# Nanobody mutations against methylated-DNA--protein-cysteine methyltransferase

Target, a methylated-DNA--protein-cysteine methyltransferase from Bacillota: MQTTCHYQSPLGDILLVSDEQGVCGLWFEDGRYYADTVEDDAQAGTSPALDQARRWLDEYFAGQAPTWLPPLHVQGTPFQRQVWERLVTIPYGHLVTYGELAKRVAKLRHRTSMSAQAVGNAVGKNHLSLFIPCHRVIGAHGNLTGYGGGLERKIALLELEGHLASDFSWPS

Starting nanobody (VHH): EVQLVESGGGLVQPGRSLTLSCAASGFTIDDYVMGWYRQAPGKQRELVAAIDEISSYIADSVKGRFTISRDNAKNSIYLQMNSLRPEDTALYYCAAAEDYSDEEYWGQGTQVTVSS

The predicted pose of the binder on its target:
Amino acid sequence: MQTTCHYQSPLGDILLVSDEQGVCGLWFEDGRYYADTVEDDAQAGTSPALDQARRWLDEYFAGQAPTWLPPLHVQGTPFQRQVWERLVTIPYGHLVTYGELAKRVAKLRHRTSMSAQAVGNAVGKNHLSLFIPCHRVIGAHGNLTGYGGGLERKIALLELEGHLASDFSWPS
Amino acid sequence: EVQLVESGGGLVQPGRSLTLSCAASGFTIDDYVMGWYRQAPGKQRELVAAIDEISSYIADSVKGRFTISRDNAKNSIYLQMNSLRPEDTALYYCAAAEDYSDEEYWGQGTQVTVSS
Repeated sequence: MQTTCHYQSPLGDILLVSDEQGVCGLWFEDGRYYADTVEDDAQAGTSPALDQARRWLDEYFAGQAPTWLPPLHVQGTPFQRQVWERLVTIPYGHLVTYGELAKRVAKLRHRTSMSAQAVGNAVGKNHLSLFIPCHRVIGAHGNLTGYGGGLERKIALLELEGHLASDFSWPS
Repeated sequence: EVQLVESGGGLVQPGRSLTLSCAASGFTIDDYVMGWYRQAPGKQRELVAAIDEISSYIADSVKGRFTISRDNAKNSIYLQMNSLRPEDTALYYCAAAEDYSDEEYWGQGTQVTVSS
């Protein structure tokens, strides 16, 4: 059974969801695919996983780089989970392009290459914003691409992590 | 063929306004982060404003003076530039970055010159 709670962040309301295995959802309000995996019988409440998720968010929005994760229940196709596993490895304050991410996924799958489009599709379906740091993936030349929580939140998260607006300049 | 075509640049006096337009063809802007960049001679190209379907961003250097908007029916974005200053003089580029991708498109740019 899923348990839900809300967390008030500097960037707006966050819906958190856990089940018996861990945190299975994190969405900013008004975001893309908002709450799309929340079950009809989900109940508002608390859980050990949600308590840990809230502590993580407190550290993160305080400008700290958390060195741990709450228990996560990552739900998706085998390919999606492989992509998201590679996203988790992108360090706080670092950026990766979709092409670089595709190379990392190819290596994980013991292949020489991977479709960047297929990798991008999986990135866009992330159900665990922040814990799976898809906001750290950008276009080839520093271009800001899509984010489930919207462009303004993506920029704010990157600035929180120490990036400057000038870091998103495209080459001439 | 994918194209971004900017228009609306020109020579204006300080304190005046201009509206830049960027018309996209060959794709729909719905799934793109659209942006305005500018490059003055000898300077790095800088992000001025960006917009997606949910939100927008305005660089601090122009906040309060510039506004970005989009019109999905015309497949276009706009940059309203008010209270123009000489330091706003630059070549202004429209850019599109496909969501969740390294794919990007650039216009050829439109010159804005702010001079008395």

Numbering is sequential along each chain, and residues belong to the binder unless marked as the target's. The site centers on the target's glycine-rich loop from Ile138 to Gly150. CDR3 lies across this loop and reaches the helices bearing target Tyr98 and Gly120, CDR2 meets the helix at target Leu151, and the framework covers target Trp170. All structures and binding effects here are computed, and none has been measured.

Candidate 1. S101F and D102I change CDR3 together. Ser101 only grazes the target, while Asp102 hydrogen-bonds to the backbone of target Tyr98, Gly99 and Ala140. Predicted binding is greatly reduced. No reliable pose emerges, so the contacts cannot explain the loss.

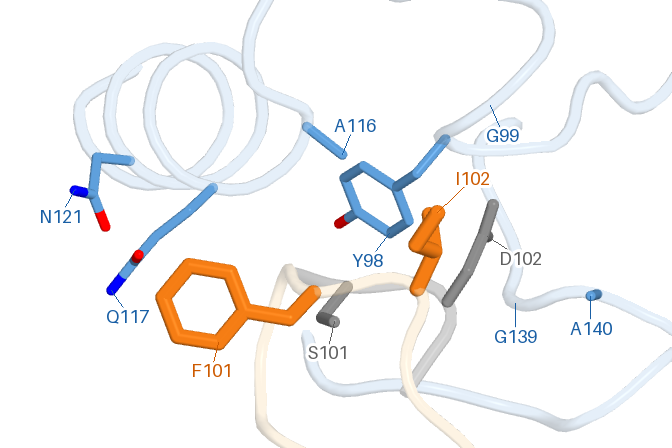
S101F and D102I near target Tyr98, Gly99 and Ala140, with old side chains gray, new ones orange and target residues blue. The close-ups each come from a single predicted structure, whose polar contacts are dashed; the text counts only contacts that most of the models share.

Candidate 2. Y100E replaces a CDR3 ring that rests on target Tyr98, Gly120, Gly124 and Gly146. It ranks far lower than the starting design. The glutamate cannot be placed with confidence, but a charged group probably suits this flat, glycine-lined surface poorly.

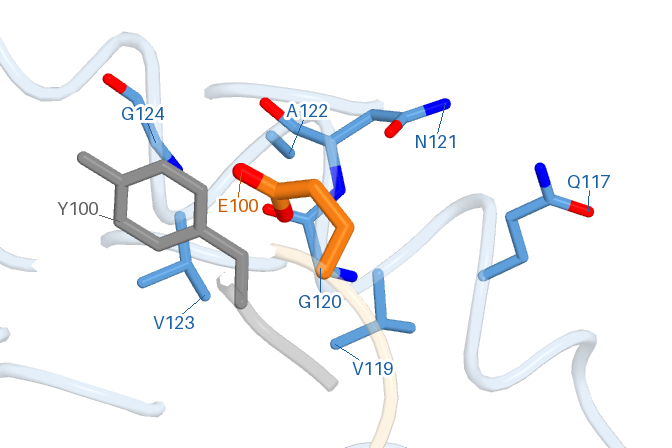
Y100E, laid onto the earlier design's pose, near target Gly120 and Gly124.

Candidate 3. E98K reverses the charge of a CDR3 residue that just brushes target Thr145. Predicted binding is improved, and this becomes the working design. Lysine makes the same marginal contact, which leaves the gain unexplained.

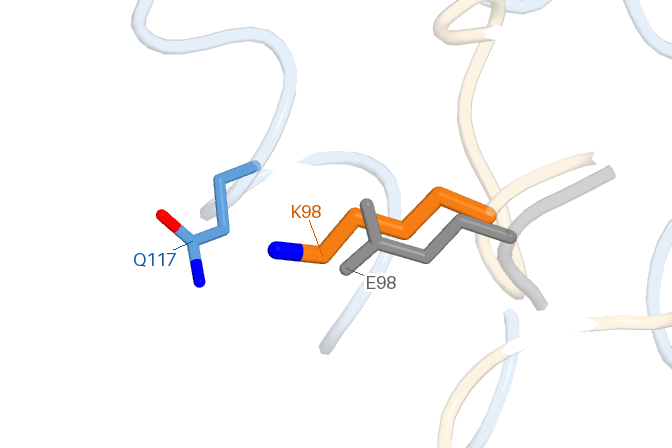
E98K with target Gln117.

Candidate 4. D102I, now alone, replaces the aspartate bonded to the backbone of target Tyr98, Gly99 and Ala140. The mutation is computed to be unfavorable. Isoleucine keeps target Tyr98 but turns toward target Ala116 and Gln117, and Glu104 loses its hydrogen bond to target His141. The new packing apparently does not repay the lost bonds.

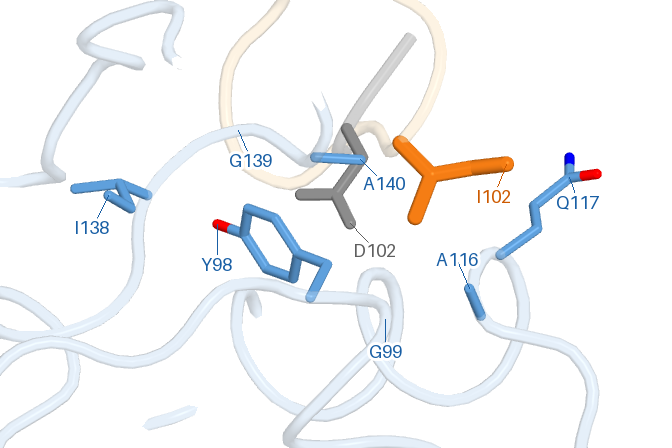
D102I among target Tyr98, Ala116, Gln117 and Ala140.

Candidate 5. D99Q neutralizes a CDR3 aspartate that forms a salt bridge with target Arg32 and a hydrogen bond to the backbone of target Gly146. Predicted binding is stronger, and the mutation is carried forward. Glutamine keeps the hydrogen bond without the salt bridge, Glu53 now lies against target Arg32, and the Lys98 backbone bonds to target Thr145. A neutral residue here may free the arginine for other partners.

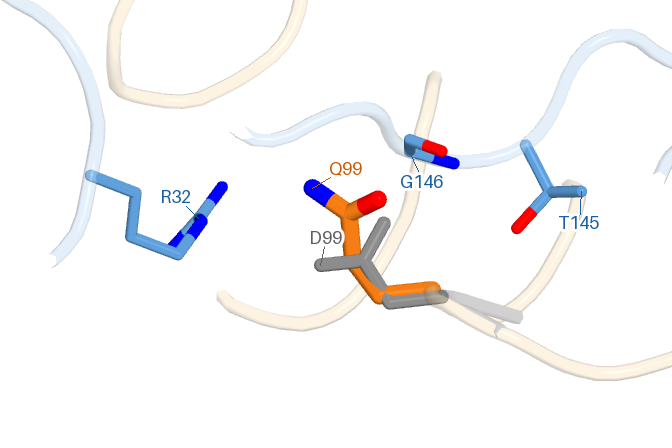
D99Q beside target Arg32, Thr145 and Gly146.

Candidate 6. Y100E is applied to the new working design, where Tyr100 adds hydrogen bonds with target Arg32 and Thr145 to its ring contacts. Predicted binding is much weaker. Glutamate retains only target Tyr98 and Gly120, and Asp60 ends up near the like charge of target Glu159. Lost coverage of the glycine patch is a likely cause.

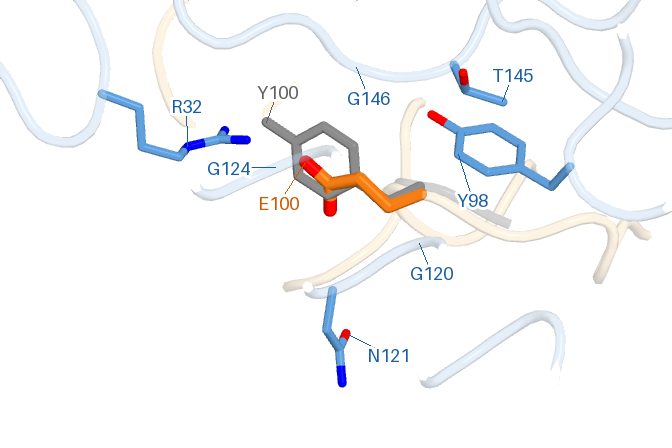
Y100E with target Arg32, Tyr98, Gly120 and Gly146.

Candidate 7. Y57I swaps a CDR2 ring lying along target Glu152 and Ile155 for a branched chain. The candidate ranks lower. Isoleucine keeps both contacts and adds target Leu151, but the salt bridge from Lys63 to target Glu152 disappears. Tyrosine may help hold that pair in place.

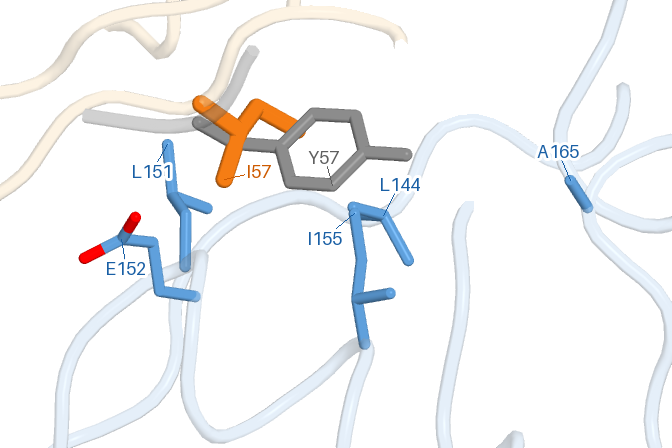
Y57I beside target Leu151, Glu152 and Ile155.

Candidate 8. V33Q alters a CDR1 valine seated on target Thr145 and Leu151, and S101V alters the lightly engaged CDR3 serine. The pair is predicted to weaken binding sharply. Gln33 bonds to the backbone of target Leu144, Val101 meets target Ala116 and Gln117, and the Lys63 salt bridge is lost. Either polarity at 33 or bulk at 101 could be responsible.

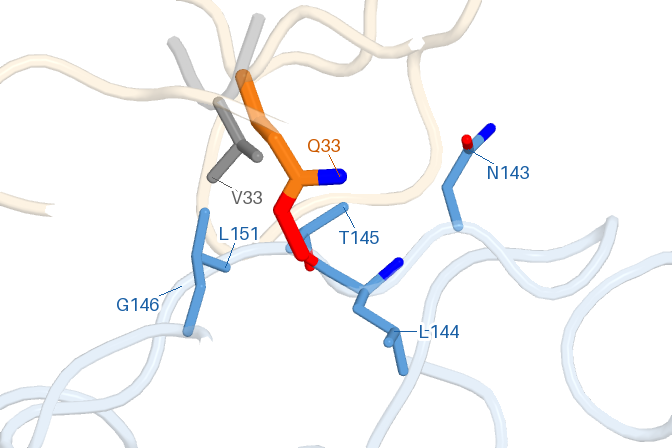
V33Q near target Leu144, Thr145 and Leu151.

Candidate 9. S56K changes a CDR2 serine at the fringe of target Leu151 and Glu152, while E104L replaces a CDR3 glutamate hydrogen-bonded to target His141 and Asn143. Predicted binding is essentially unchanged, and neither is kept. Lys56 stays peripheral, and Leu104 rests on target His141 without the hydrogen bonds. Nonpolar contact may make up for them.

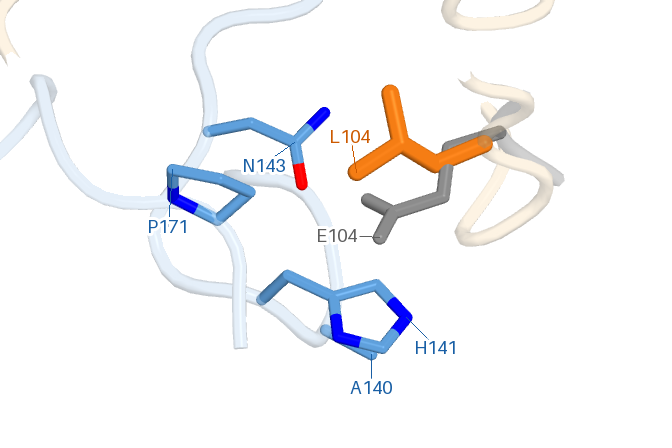
E104L with target Ala140, His141 and Asn143.

Candidate 10. E53D shortens a CDR2 acid paired with target Arg32, and D102M replaces the aspartate bonded to the backbone of target Tyr98, Gly99 and Ala140. The combination ranks higher and becomes the working design. Asp53 keeps the salt bridge, while Met102 spreads across target Thr97, Tyr98, Gly99, Gly139 and Ala140. A flexible, unbranched chain plausibly fits where isoleucine does not, although neither mutation can be credited alone.

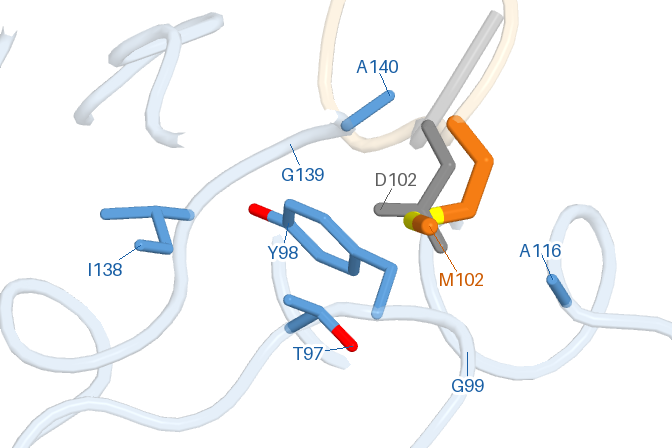
D102M among target Thr97, Tyr98, Gly139 and Ala140.

Candidate 11. I54A trims a CDR2 side chain that leans on target Arg32. Predicted binding is greatly reduced. Alanine makes no lasting contact, and the arginine also loses its salt bridge with Asp52 and its hydrogen bond with Tyr100. Isoleucine seems to position it for both partners.

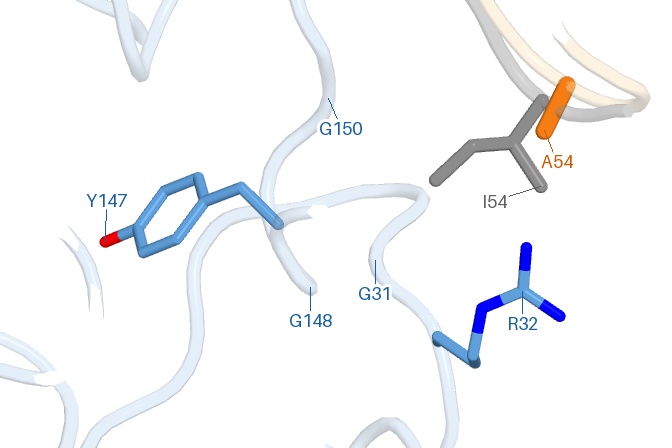
I54A near target Gly31, Arg32 and Gly150.

Candidate 12. E104N shortens and neutralizes the glutamate that touches target Ala140 and bonds to target His141 and Asn143. Predicted binding is weaker. Asparagine only skims all three, probably because it lacks the reach to bond and the nonpolar surface to compensate.

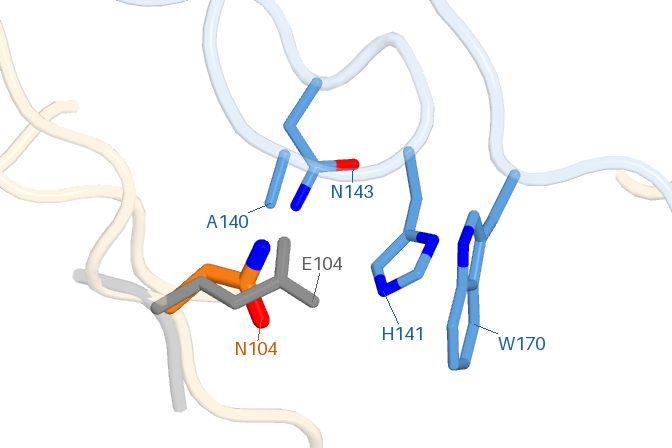
E104N beside target Ala140, His141 and Asn143.

Candidate 13. V33I enlarges the valine on target Thr145 and Leu151, and M102P replaces the methionine between target Tyr98 and Ala140. Together they are computed to be strongly unfavorable. Ile33 adds target Gly146, but Pro102 shifts to target Ala116 and Gln117, and Tyr100 leaves target Tyr98. Proline may distort CDR3, though its effect is not isolated.

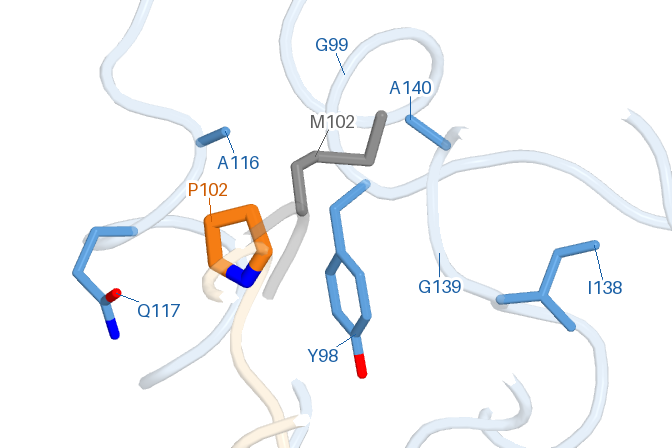
M102P with target Tyr98, Ala116, Gln117 and Ala140.

Candidate 14. S56K, on its own, lengthens a serine in faint contact with target Glu152. Predicted binding is about the same, so serine stays. Lysine scarcely reaches target Leu151 and Glu152 and forms no salt bridge, suggesting that this position contributes little.

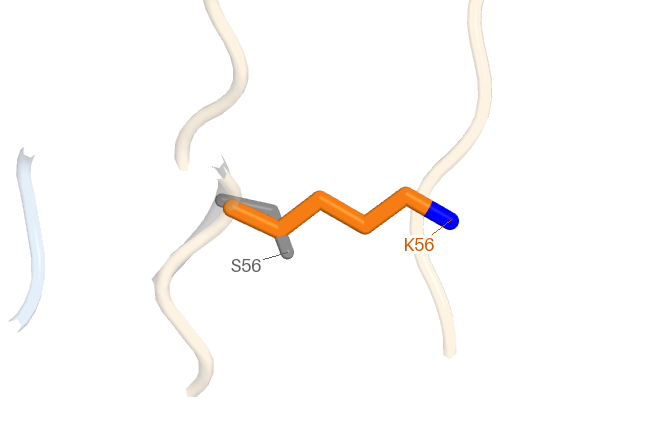
S56K, with no target residue close enough to be drawn.

Candidate 15. Y100E again replaces the ring covering target Tyr98 and the glycine patch, this time with Met102 present. It ranks far lower. Glutamate contacts only target Gly120 and Asn121, and Met102 loses target Thr97, Gly139 and Ala140. The ring appears to anchor its neighbors in the loop too.

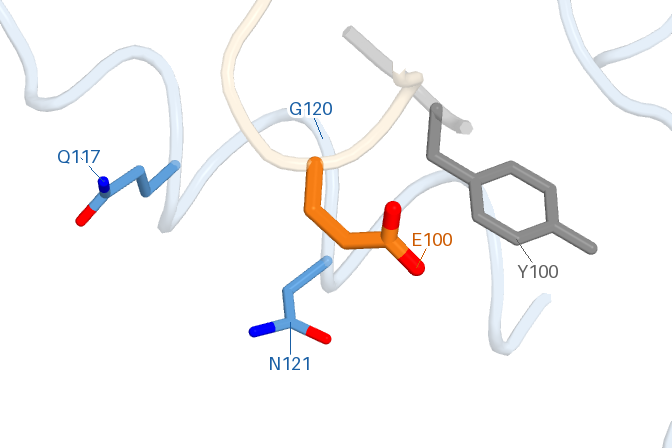
Y100E near target Gln117, Gly120 and Asn121, with the old binder laid onto the new pose.

Candidate 16. S101W puts a large ring where serine lightly touches target Tyr98, Gly139, Ala140 and Thr145. Predicted binding is much weaker. Tryptophan settles against target Ala116 and Gln117, while Met102 and Glu104 both lose packing. There is probably room here only for a small residue, consistent with the pairs containing phenylalanine and valine.

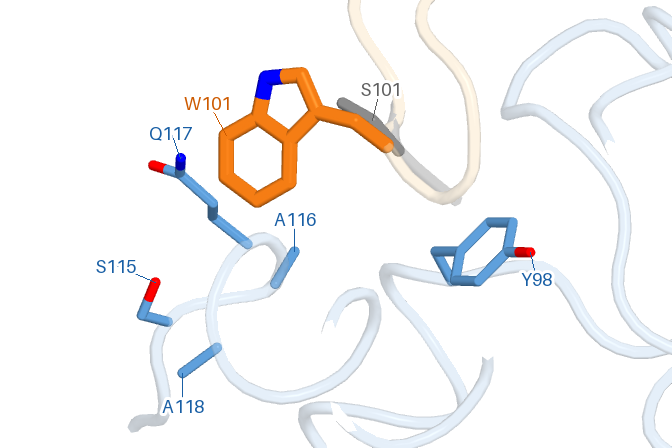
S101W beside target Tyr98, Ala116 and Gln117.

Candidate 17. Q99D restores the original aspartate in place of the glutamine bonded to the backbone of target Gly146. The reversal is predicted to weaken binding greatly. The salt bridge to target Arg32 returns, but Tyr100 loses its bond to that arginine, and Met102 slips off target Thr97 and Gly139. As candidate 5 suggests, this charge pair may displace more useful contacts.

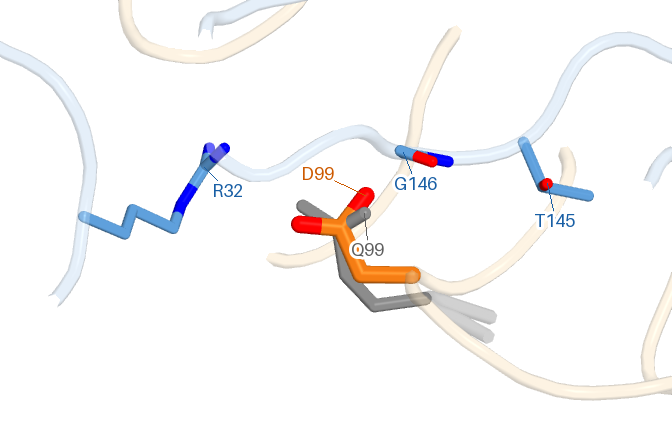
Q99D with target Arg32, Thr145 and Gly146.

Candidate 18. Y100T removes the ring from the glycine patch, and E104Q neutralizes the glutamate bonded to target His141 and Asn143. The candidate ranks far lower. Thr100 meets target Ala116, Gln117 and Gly120, Gln104 keeps only the bond to target Asn143, and Met102 loses much of its packing. The resemblance to Y100E points to the missing ring, but E104Q may contribute.

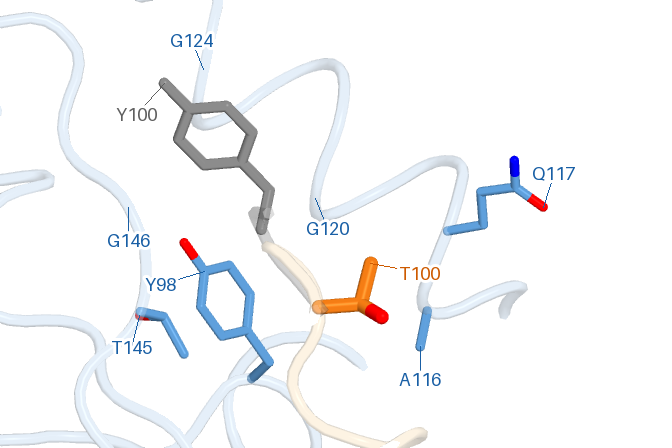
Y100T among target Tyr98, Ala116, Gln117 and Gly120.

The best design is candidate 10, carrying E53D, E98K, D99Q and D102M. It ranks far higher than the start, and its interface is predicted with confidence.

Final sequence: EVQLVESGGGLVQPGRSLTLSCAASGFTIDDYVMGWYRQAPGKQRELVAAIDDISSYIADSVKGRFTISRDNAKNSIYLQMNSLRPEDTALYYCAAAKQYSMEEYWGQGTQVTVSS

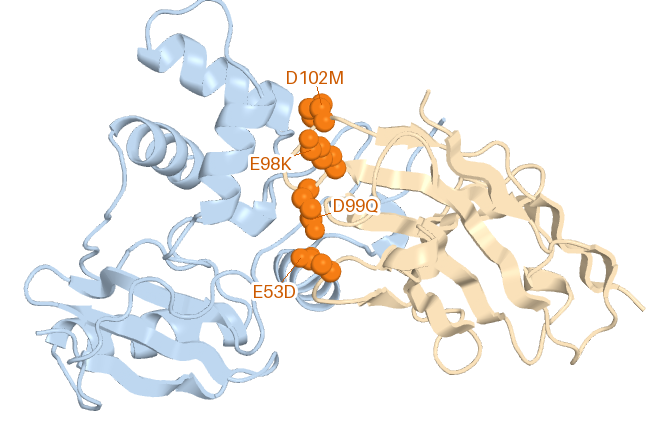
The final complex, with the target pale blue, the binder pale orange and the side chains that differ from the start as orange spheres.

Against this target, the predictions favor a CDR3 with tyrosine at 100 covering the glycine patch, a small residue at 101 and neutral glutamine at 99. At 102 they favor flexible methionine, seen only together with Asp53. Lysine is preferred to glutamate at 98 for no evident structural reason. Glutamate suits 104, where leucine also appears tolerated, and position 56 accepts serine or lysine.

Outside CDR3, the modelled interface surrounds target Arg32 with acids at 52 and 53 and a bulky nonpolar residue at 54. Val33, Tyr57 and Lys63 hold the helix at target Leu151, while Arg45 and Trp106, never varied, cover target Trp170. The predictions disfavor removing the rings at 100 or 57, trimming Ile54, and placing aspartate at 99, asparagine at 104, bulk at 101, or isoleucine and possibly proline at 102. New CDR3 contacts with target Ala116 and Gln117 repeatedly accompany weaker predicted binding, and probably signal a loop pushed out of place.